The target is a bacterial transcriptional regulator of the ArsR family: MIQTETFLRALADGTRLRVINLLLVEKELCVCELTEALEMVQPKVSRHLAILREAGLVLDRREGLWIHYRIHPDLPAWGNQLLEAVHQGCQGKPPYADDLKRLTRKTPKAAASCD

The starting design is a 77-residue minibinder: MRIVEFIDKEGDRIKAILEQKKDYNGYLRPYITVYLYPKDGSEEEVLFDTAVQFAGEFTDKKLKRWAELVVEDVRSD

Predicted starting complex, target first:
Amino acid sequence: MIQTETFLRALADGTRLRVINLLLVEKELCVCELTEALEMVQPKVSRHLAILREAGLVLDRREGLWIHYRIHPDLPAWGNQLLEAVHQGCQGKPPYADDLKRLTRKTPKAAASCD
Amino acid sequence: MRIVEFIDKEGDRIKAILEQKKDYNGYLRPYITVYLYPKDGSEEEVLFDTAVQFAGEFTDKKLKRWAELVVEDVRSD
Repeated sequence: MIQTETFLRALADGTRLRVINLLLVEKELCVCELTEALEMVQPKVSRHLAILREAGLVLDRREGLWIHYRIHPDLPAWGNQLLEAVHQGCQGKPPYADDLKRLTRKTPKAAASCD
Repeated sequence: MRIVEFIDKEGDRIKAILEQKKDYNGYLRPYITVYLYPKDGSEEEVLFDTAVQFAGEFTDKKLKRWAELVVEDVRSD
């Protein structure tokens, strides 16, 4: 069971909010898709994903050589409700709106093609 | 195993290791670990320790650059 304070501390970062916002829109994303949408380098994105995973907000899933991330499927209802409220607060505002535009403009590629 | 060490802009010693480690499911995965050793002699910090994915050969130069970007990100927190 994730603690409320741990949950909130993990969200209290601009990069992590941007990652969470994108994962709420897409079911699963790999690191390369996130780096392209966020316009950030892979080491930065990977570091923040590790923080989110350790806090219990996201789950990594392996598919061959590639690592995919999604919002943790076992979040309690209050956690999912909080994420939805945060998403609504970010909607239409920079940088979140721009992140989403970059993500939705990309042609989806096979998950195994994250180079 | 690949290891690089360097002194960053603040004078702290940085050590980055790329190695194959078993994840919790028992699969070997490449991991990067980045340590910071403060110039004042205080305890080392682990700045990054997670499985990574990349295409092609991961050279010393790429590993050093990875560590530099991690340090930059941590310092901008």

The site centers on a target helix carrying Gln42, Pro43, Lys44, Ser46, Arg47, His48, Ala50 and Arg53. Beside it, target strands present Asp60, Arg62, Trp66 and Ile67, so the surface mixes positive charge with nonpolar patches. All structures and binding outcomes here are computed, not measured.

## Variant 1

The binder edits are threonine 50 to aspartate, alanine 51 to leucine, leucine 69 to methionine and aspartate 77 to serine. Thr50 touches target Ala50 and hydrogen-bonds to Arg53, Ala51 grazes target Ile67, Leu69 rests on target Val41 and Pro43, and Asp77 pairs with target Arg47 near the like-charged Asp13.

Introducing these edits is predicted to lower binding, so the starting design remains the incumbent, the best so far. Asp50 forms a salt bridge with target Arg53, Leu51 reaches target Arg62 and Ile67, and Met69 keeps the same partners. Ser77 reduces the salt bridge with target Arg47 to a hydrogen bond, a possible cost that cannot be separated from the other edits.

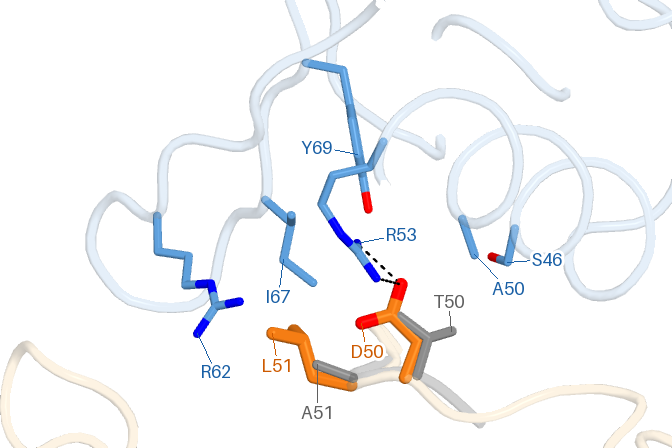
Threonine 50 to aspartate and alanine 51 to leucine, with old side chains gray, new ones orange, and target residues including Arg53, Arg62 and Ile67 blue. Each close-up shows one of several predicted models, with close polar atoms joined by dashes; a bond that most other predictions lack is treated as absent in the text.

## Variant 2

A binder loop takes glutamine 53 to glutamate and phenylalanine 54 to alanine. Gln53 lies against target Trp66 and Ile67 and hydrogen-bonds with Gln42 and Ile67, while Phe54 has no stable partner.

This pair, compared with the incumbent, is predicted to roughly preserve affinity, and is not kept. Glu53 loses the bond to target Gln42 but gains packing and a hydrogen bond at target Val31, perhaps an even trade. Ala54 only brushes target Leu65.

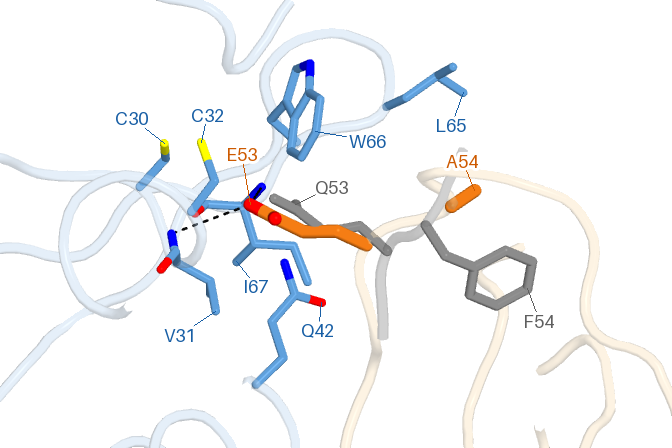
Glutamine 53 to glutamate and phenylalanine 54 to alanine, near target Val31, Gln42, Trp66 and Ile67.

## Variant 3

The single edit is tyrosine 24 to histidine, at a binder loop position that grazes target Asp60.

The histidine variant is predicted to show stronger binding, and it becomes the incumbent. His24 also only grazes target Asp60, so the contacts do not explain the gain.

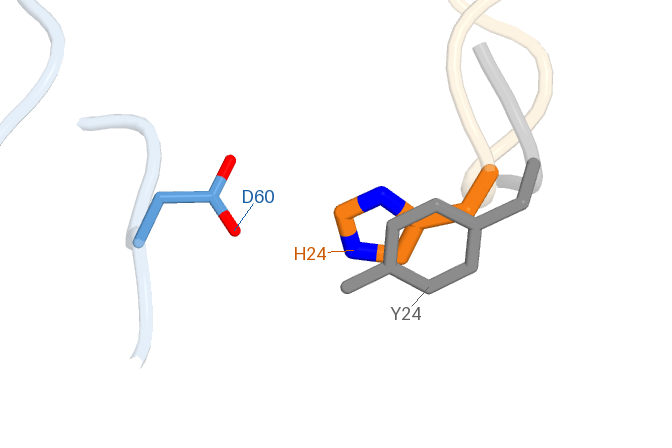
Tyrosine 24 to histidine beside target Asp60.

## Variant 4

The binder edits are valine 52 to phenylalanine and glutamine 53 to tyrosine. Val52 lightly touches target Ile67, and Gln53 engages target Gln42, Trp66 and Ile67.

If the binder undergoes both edits, its complex is expected to form far less readily, and the incumbent stays. No reliable placement emerges, so the new contacts are unknown. Two aromatic rings may be too bulky for this loop.

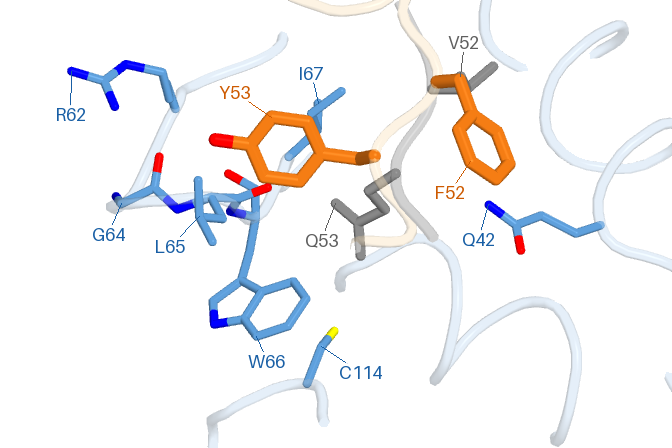
Valine 52 to phenylalanine and glutamine 53 to tyrosine, overlaid on the incumbent's pose near target Gln42, Trp66 and Ile67.

## Variant 5

Valine 52 to alanine trims the binder side chain that skims target Ile67.

In this variant, the modelled bond with the target is far weaker, and the edit is dropped. Ala52 has no lasting target contact, although binder His24 gains a hydrogen bond to target Asp60. So little direct contact is lost that the branched valine may matter mainly for loop shape.

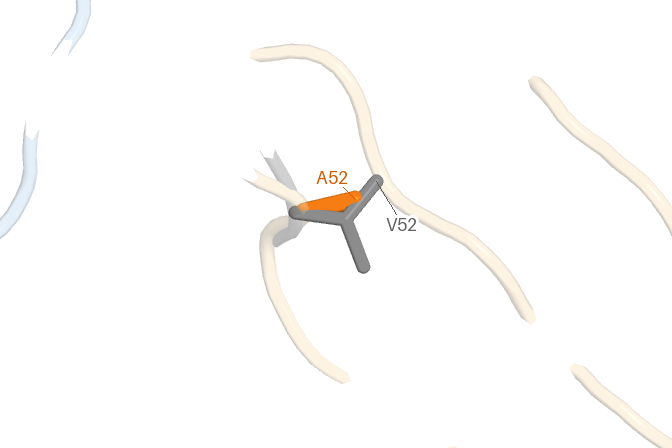
Valine 52 to alanine, with no target residue close enough to draw.

## Variant 6

The binder edits are arginine 29 to alanine and valine 52 to isoleucine. Arg29, on a strand, presses against the equally positive target Arg62, and Val52 skims target Ile67.

Under these edits, the interface is predicted to become stronger, and both join His24 in the incumbent. Ala29 still touches target Arg62, and the backbone of Ile52 now hydrogen-bonds to that arginine. Relief of charge repulsion and a better-seated loop are both plausible, but neither is isolated.

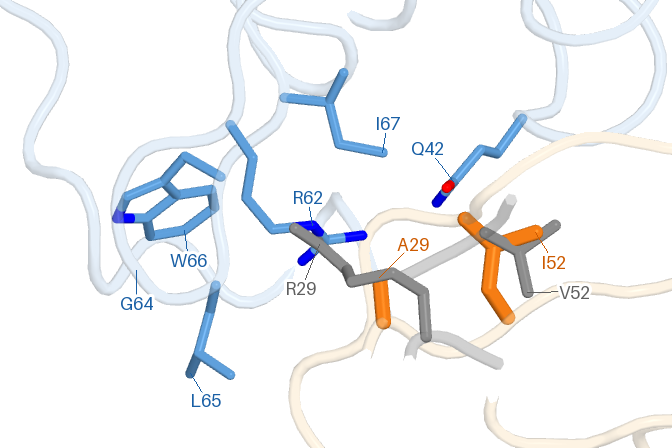
Arginine 29 to alanine and valine 52 to isoleucine, near target Arg62 and Ile67.

## Variant 7

The binder takes threonine 50 to aspartate, phenylalanine 54 to leucine, lysine 61 to alanine and leucine 69 to valine. Thr50 meets target Ala50 and Arg53, and Phe54 brushes target Leu65. On the binder helix, Lys61 has no regular partner and Leu69 covers target Val41 and Pro43.

Introducing these edits is predicted to raise binding, and all four carry forward. Asp50 makes a salt bridge with target Arg53 and Val69 adds target Lys44, while Leu54 and Ala61 gain nothing. Binder His24 now engages target Arg53 and Asp60, and binder Trp66 reaches target Ser46. The salt bridge may help, but it also appears in variant 1, so it does not guarantee a gain.

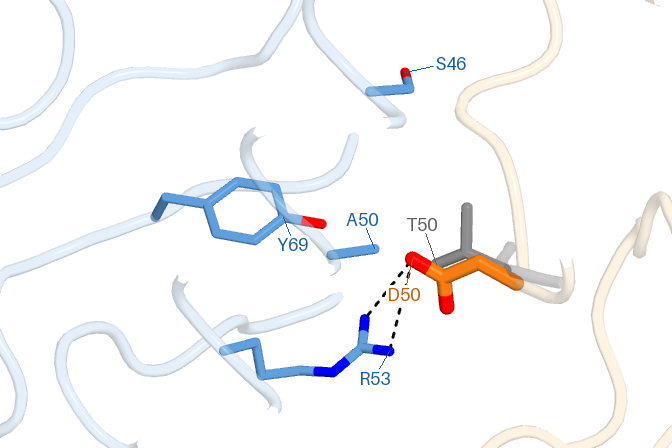
Threonine 50 to aspartate among target Ser46, Ala50, Arg53 and Tyr69.

## Variant 8

Phenylalanine 48 to leucine alters a binder strand residue that lies across Ser46 and Arg47 of the target helix.

This edit, compared with the incumbent, is predicted to reduce affinity sharply, and is discarded. Leu48 holds target Arg47 but not Ser46. Binder Trp66 also loses target Ser46 and binder His24 leaves target Arg53, though binder Gln53 picks up target Cys114. The flat ring probably helps seat neighboring residues too.

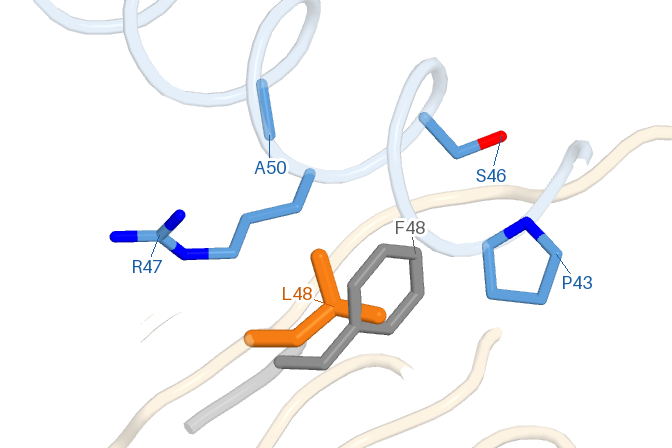
Phenylalanine 48 to leucine beside target Pro43, Ser46, Arg47 and Ala50.

## Variant 9

The binder edits are phenylalanine 48 to isoleucine and leucine 54 to phenylalanine. Phe48 covers target Ser46 and Arg47, and Leu54 grazes target Leu65.

This variant is expected to show much weaker binding than the incumbent, which stays. Ile48 retains only target Arg47, and the surrounding contacts shift as in variant 8. Phe54 still just grazes target Leu65, which points to position 48 as the likelier cause.

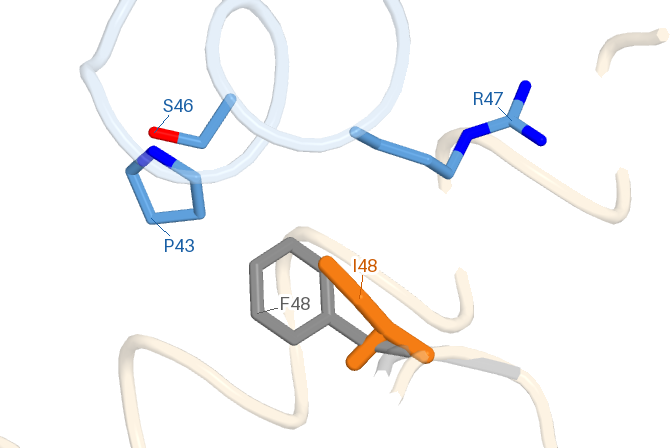
Phenylalanine 48 to isoleucine beside target Pro43, Ser46 and Arg47.

## Variant 10

The binder takes leucine 47 to alanine, phenylalanine 48 to tyrosine, glutamine 53 to isoleucine and aspartate 73 to serine. Leu47 brushes target Arg47, Phe48 covers target Ser46 and Arg47, and Gln53 engages target Val31, Gln42, Trp66 and Ile67. Asp73 forms salt bridges with target Lys44 and Arg47 and a hydrogen bond with His48.

If the binder undergoes these edits, its complex is expected to form far less readily, so none is kept. The binder shifts position: Ala47 grazes target Ala50, Tyr48 keeps only target Ser46, and Ile53 merely skims target Leu65. Ser73 still meets target Lys44 and Arg47, but without salt bridges. Weakening several anchors together probably explains the movement.

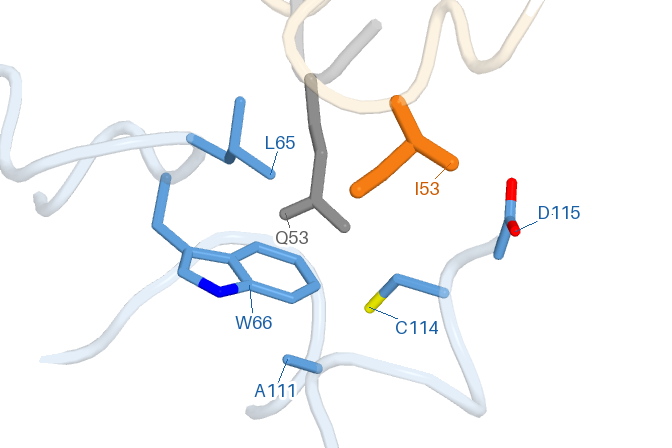
Glutamine 53 to isoleucine, with the old binder overlaid on the new pose near target Leu65, Trp66 and Cys114.

## Variant 11

The binder edits are alanine 29 to phenylalanine and glutamine 53 to isoleucine. Ala29 now only skims target Arg62, while Gln53 contacts target Val31, Gln42, Trp66 and Ile67.

In this variant, the computed bond with the target is about as strong as in the incumbent, which stays. Phe29 rests on target Arg62 and Ile67. Ile53 adds target Cys32 and Cys114 but cannot hydrogen-bond through its side chain. Binder Asp23 pairs with target Arg62, while binder His24 loses target Arg53 and Asp60. The gains and losses seem to cancel.

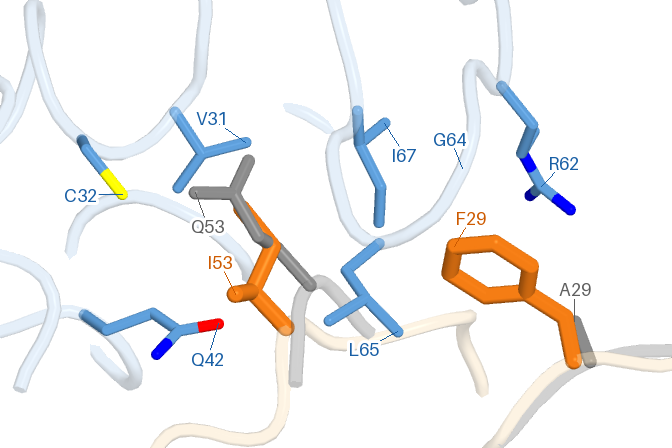
Alanine 29 to phenylalanine and glutamine 53 to isoleucine, near target Val31, Cys32, Arg62 and Ile67.

## Variant 12

The binder takes phenylalanine 48 to tryptophan, isoleucine 52 to valine, alanine 55 to isoleucine and tryptophan 66 to methionine. Phe48 covers target Ser46 and Arg47, Ile52 bonds to target Arg62, Ala55 touches target Asp115, and binder Trp66 spans target Gln42, Pro43 and Ser46.

Under these edits, the interface is predicted to become far weaker, and the incumbent stands. The binder cannot be placed with confidence. Changing both aromatics that face the target helix may be responsible, but no edit is isolated.

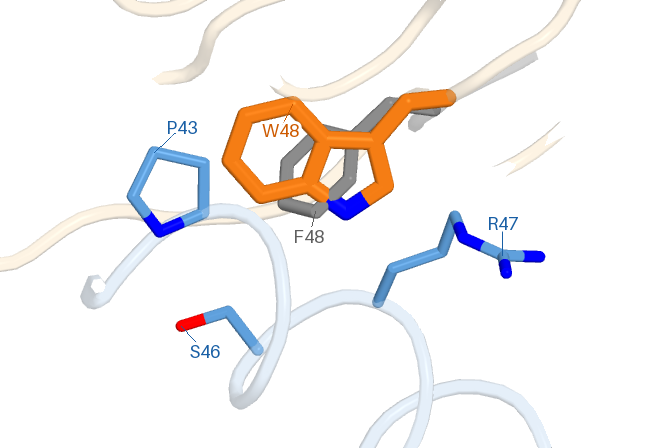
Phenylalanine 48 to tryptophan beside target Pro43, Ser46 and Arg47.

## Variant 13

Phenylalanine 48 to isoleucine now comes alone, replacing the binder ring over target Ser46 and Arg47.

Introducing it is predicted to lower binding greatly, so Phe48 stays. Ile48 and binder Trp66 both lack contact with target Ser46, and binder His24 loses target Arg53 and Asp60. This edit suffices for a loss like that in variant 9, suggesting that nonpolar character cannot replace the ring's shape.

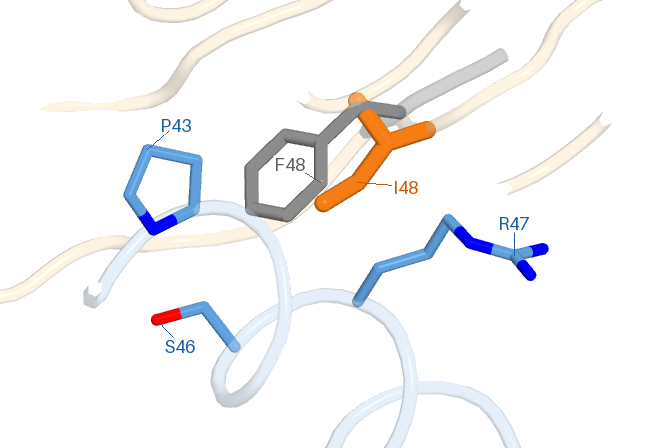
Phenylalanine 48 to isoleucine, with target Pro43, Ser46 and Arg47.

## Variant 14

The binder edits are aspartate 50 to isoleucine and leucine 54 to isoleucine. Asp50 touches target Ala50 and pairs with Arg53, and Leu54 brushes target Leu65.

This pair, compared with the incumbent, is predicted to reduce affinity sharply, and is dropped. Ile50 sits against target Ser46 and Ala50 with no salt bridge, while Ile54 still brushes target Leu65. Binder Phe48 and Trp66 lose target Ser46, and binder Val69 loses target Lys44. Lost charge pairing and crowding at position 50 are likely contributors.

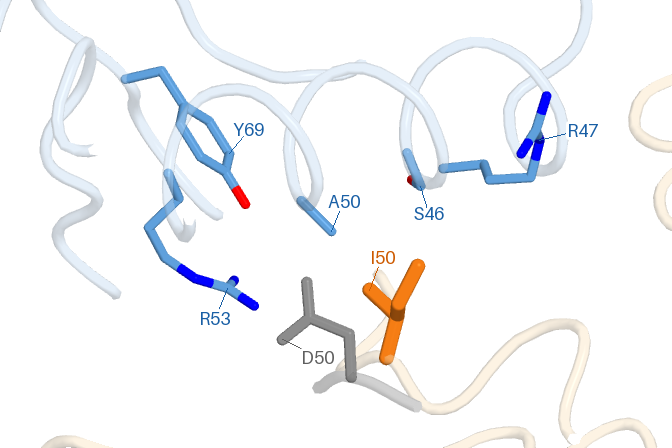
Aspartate 50 to isoleucine near target Ser46, Ala50 and Arg53.

## Variant 15

Leucine 54 to proline changes the binder loop residue at the edge of target Leu65.

The proline variant is expected to show binding on par with the incumbent, and is not adopted. Pro54 sits more closely against target Leu65, but this peripheral contact appears to matter little.

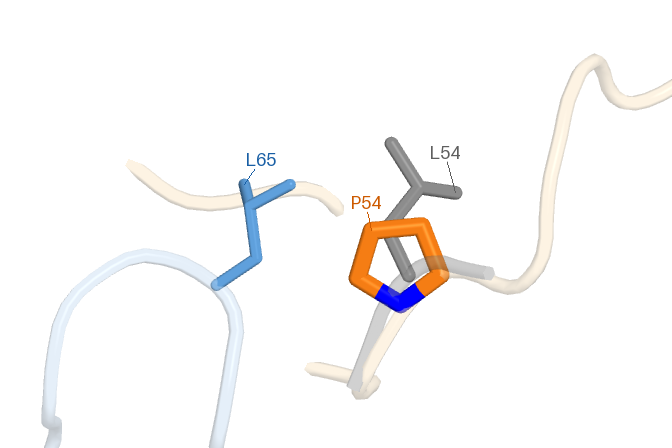
Leucine 54 to proline beside target Leu65.

## Variant 16

Two binder strands take proline 30 to tyrosine and alanine 51 to isoleucine. Pro30 lightly touches target Arg62, as Ala51 does target Ile67.

If the binder undergoes these edits, its complex is expected to form less readily, so the incumbent stays. Tyr30 finds no stable partner, while Ile51 presses on target Arg62 and Ile67. Binder Asp23 and Leu28 gain bonds to target Arg62, but binder His24 loses target Arg53 and Asp60. Bulk at position 51 may be unfavorable, consistent with variant 1, though losing the proline could also matter.

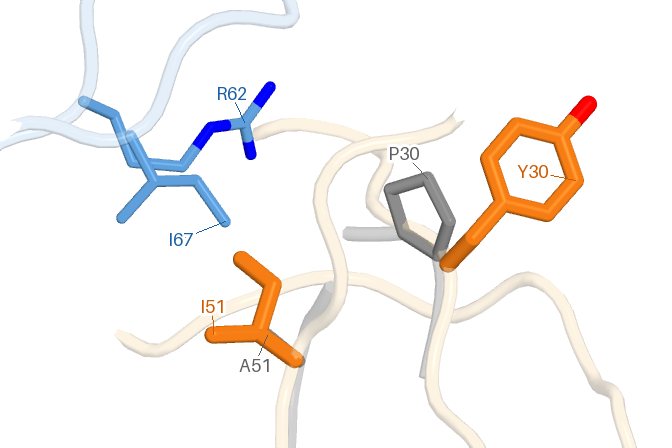
Proline 30 to tyrosine and alanine 51 to isoleucine, near target Arg62 and Ile67.

## Variant 17

Aspartate 50 to glutamate lengthens the binder acid that touches target Ala50 and pairs with Arg53.

In this variant, the modelled bond with the target is weaker than in the incumbent, so Asp50 stays. Glu50 keeps both contacts, but binder His24, Trp66 and Val69 lose their packing against target Arg53, Ser46 and Lys44, respectively. The extra methylene probably nudges the binder away from the target helix.

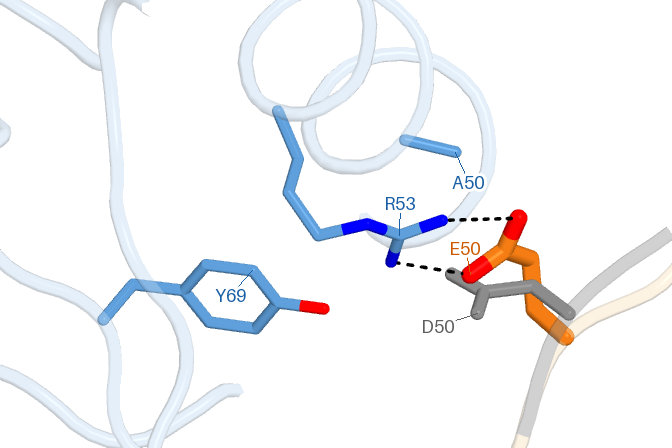
Aspartate 50 to glutamate near target Ala50, Arg53 and Tyr69.

## Resulting design

The best design combines variants 3, 6 and 7 and is predicted to bind far better than the start, with a confidently modelled interface: MRIVEFIDKEGDRIKAILEQKKDHNGYLAPYITVYLYPKDGSEEEVLFDDAIQLAGEFTDAKLKRWAEVVVEDVRSD

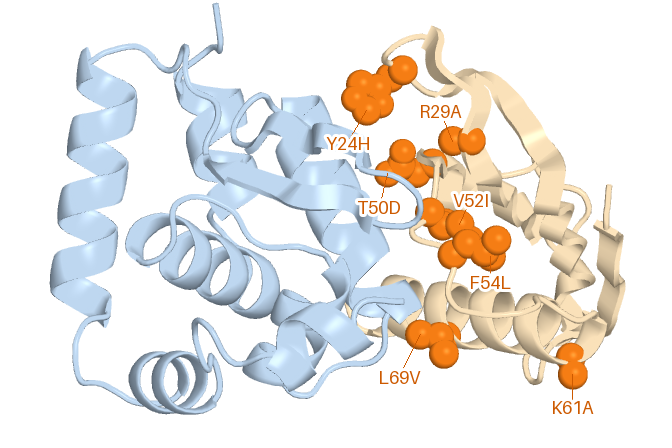
The whole complex, with the target pale blue, the binder pale orange and side chains that differ from the start as orange spheres.

## What the predictions favor

Against the target helix, the predictions favor phenylalanine at binder position 48 and a short acid at 50, facing target Arg53. Binder Trp66 and Val69 pack around target Pro43, and binder Asp73 and Asp77 complement the positive patch of target Lys44 and Arg47, although none of these four is tested alone.

Near the target strands, they favor histidine at binder position 24, and a branched isoleucine at 52 together with an uncharged residue at 29, opposite target Arg62. Binder Gln53 supplies packing and hydrogen bonds, though glutamate and isoleucine each hold level in one combination. Position 54 is tolerant.

The clearest things to avoid in the binder are leucine or isoleucine at 48, alanine at 52 and a longer acid at 50. Combined edits also caution against a nonpolar residue at 50, added bulk at 51, paired aromatics at 52 and 53, and removal of the acids facing target Arg47.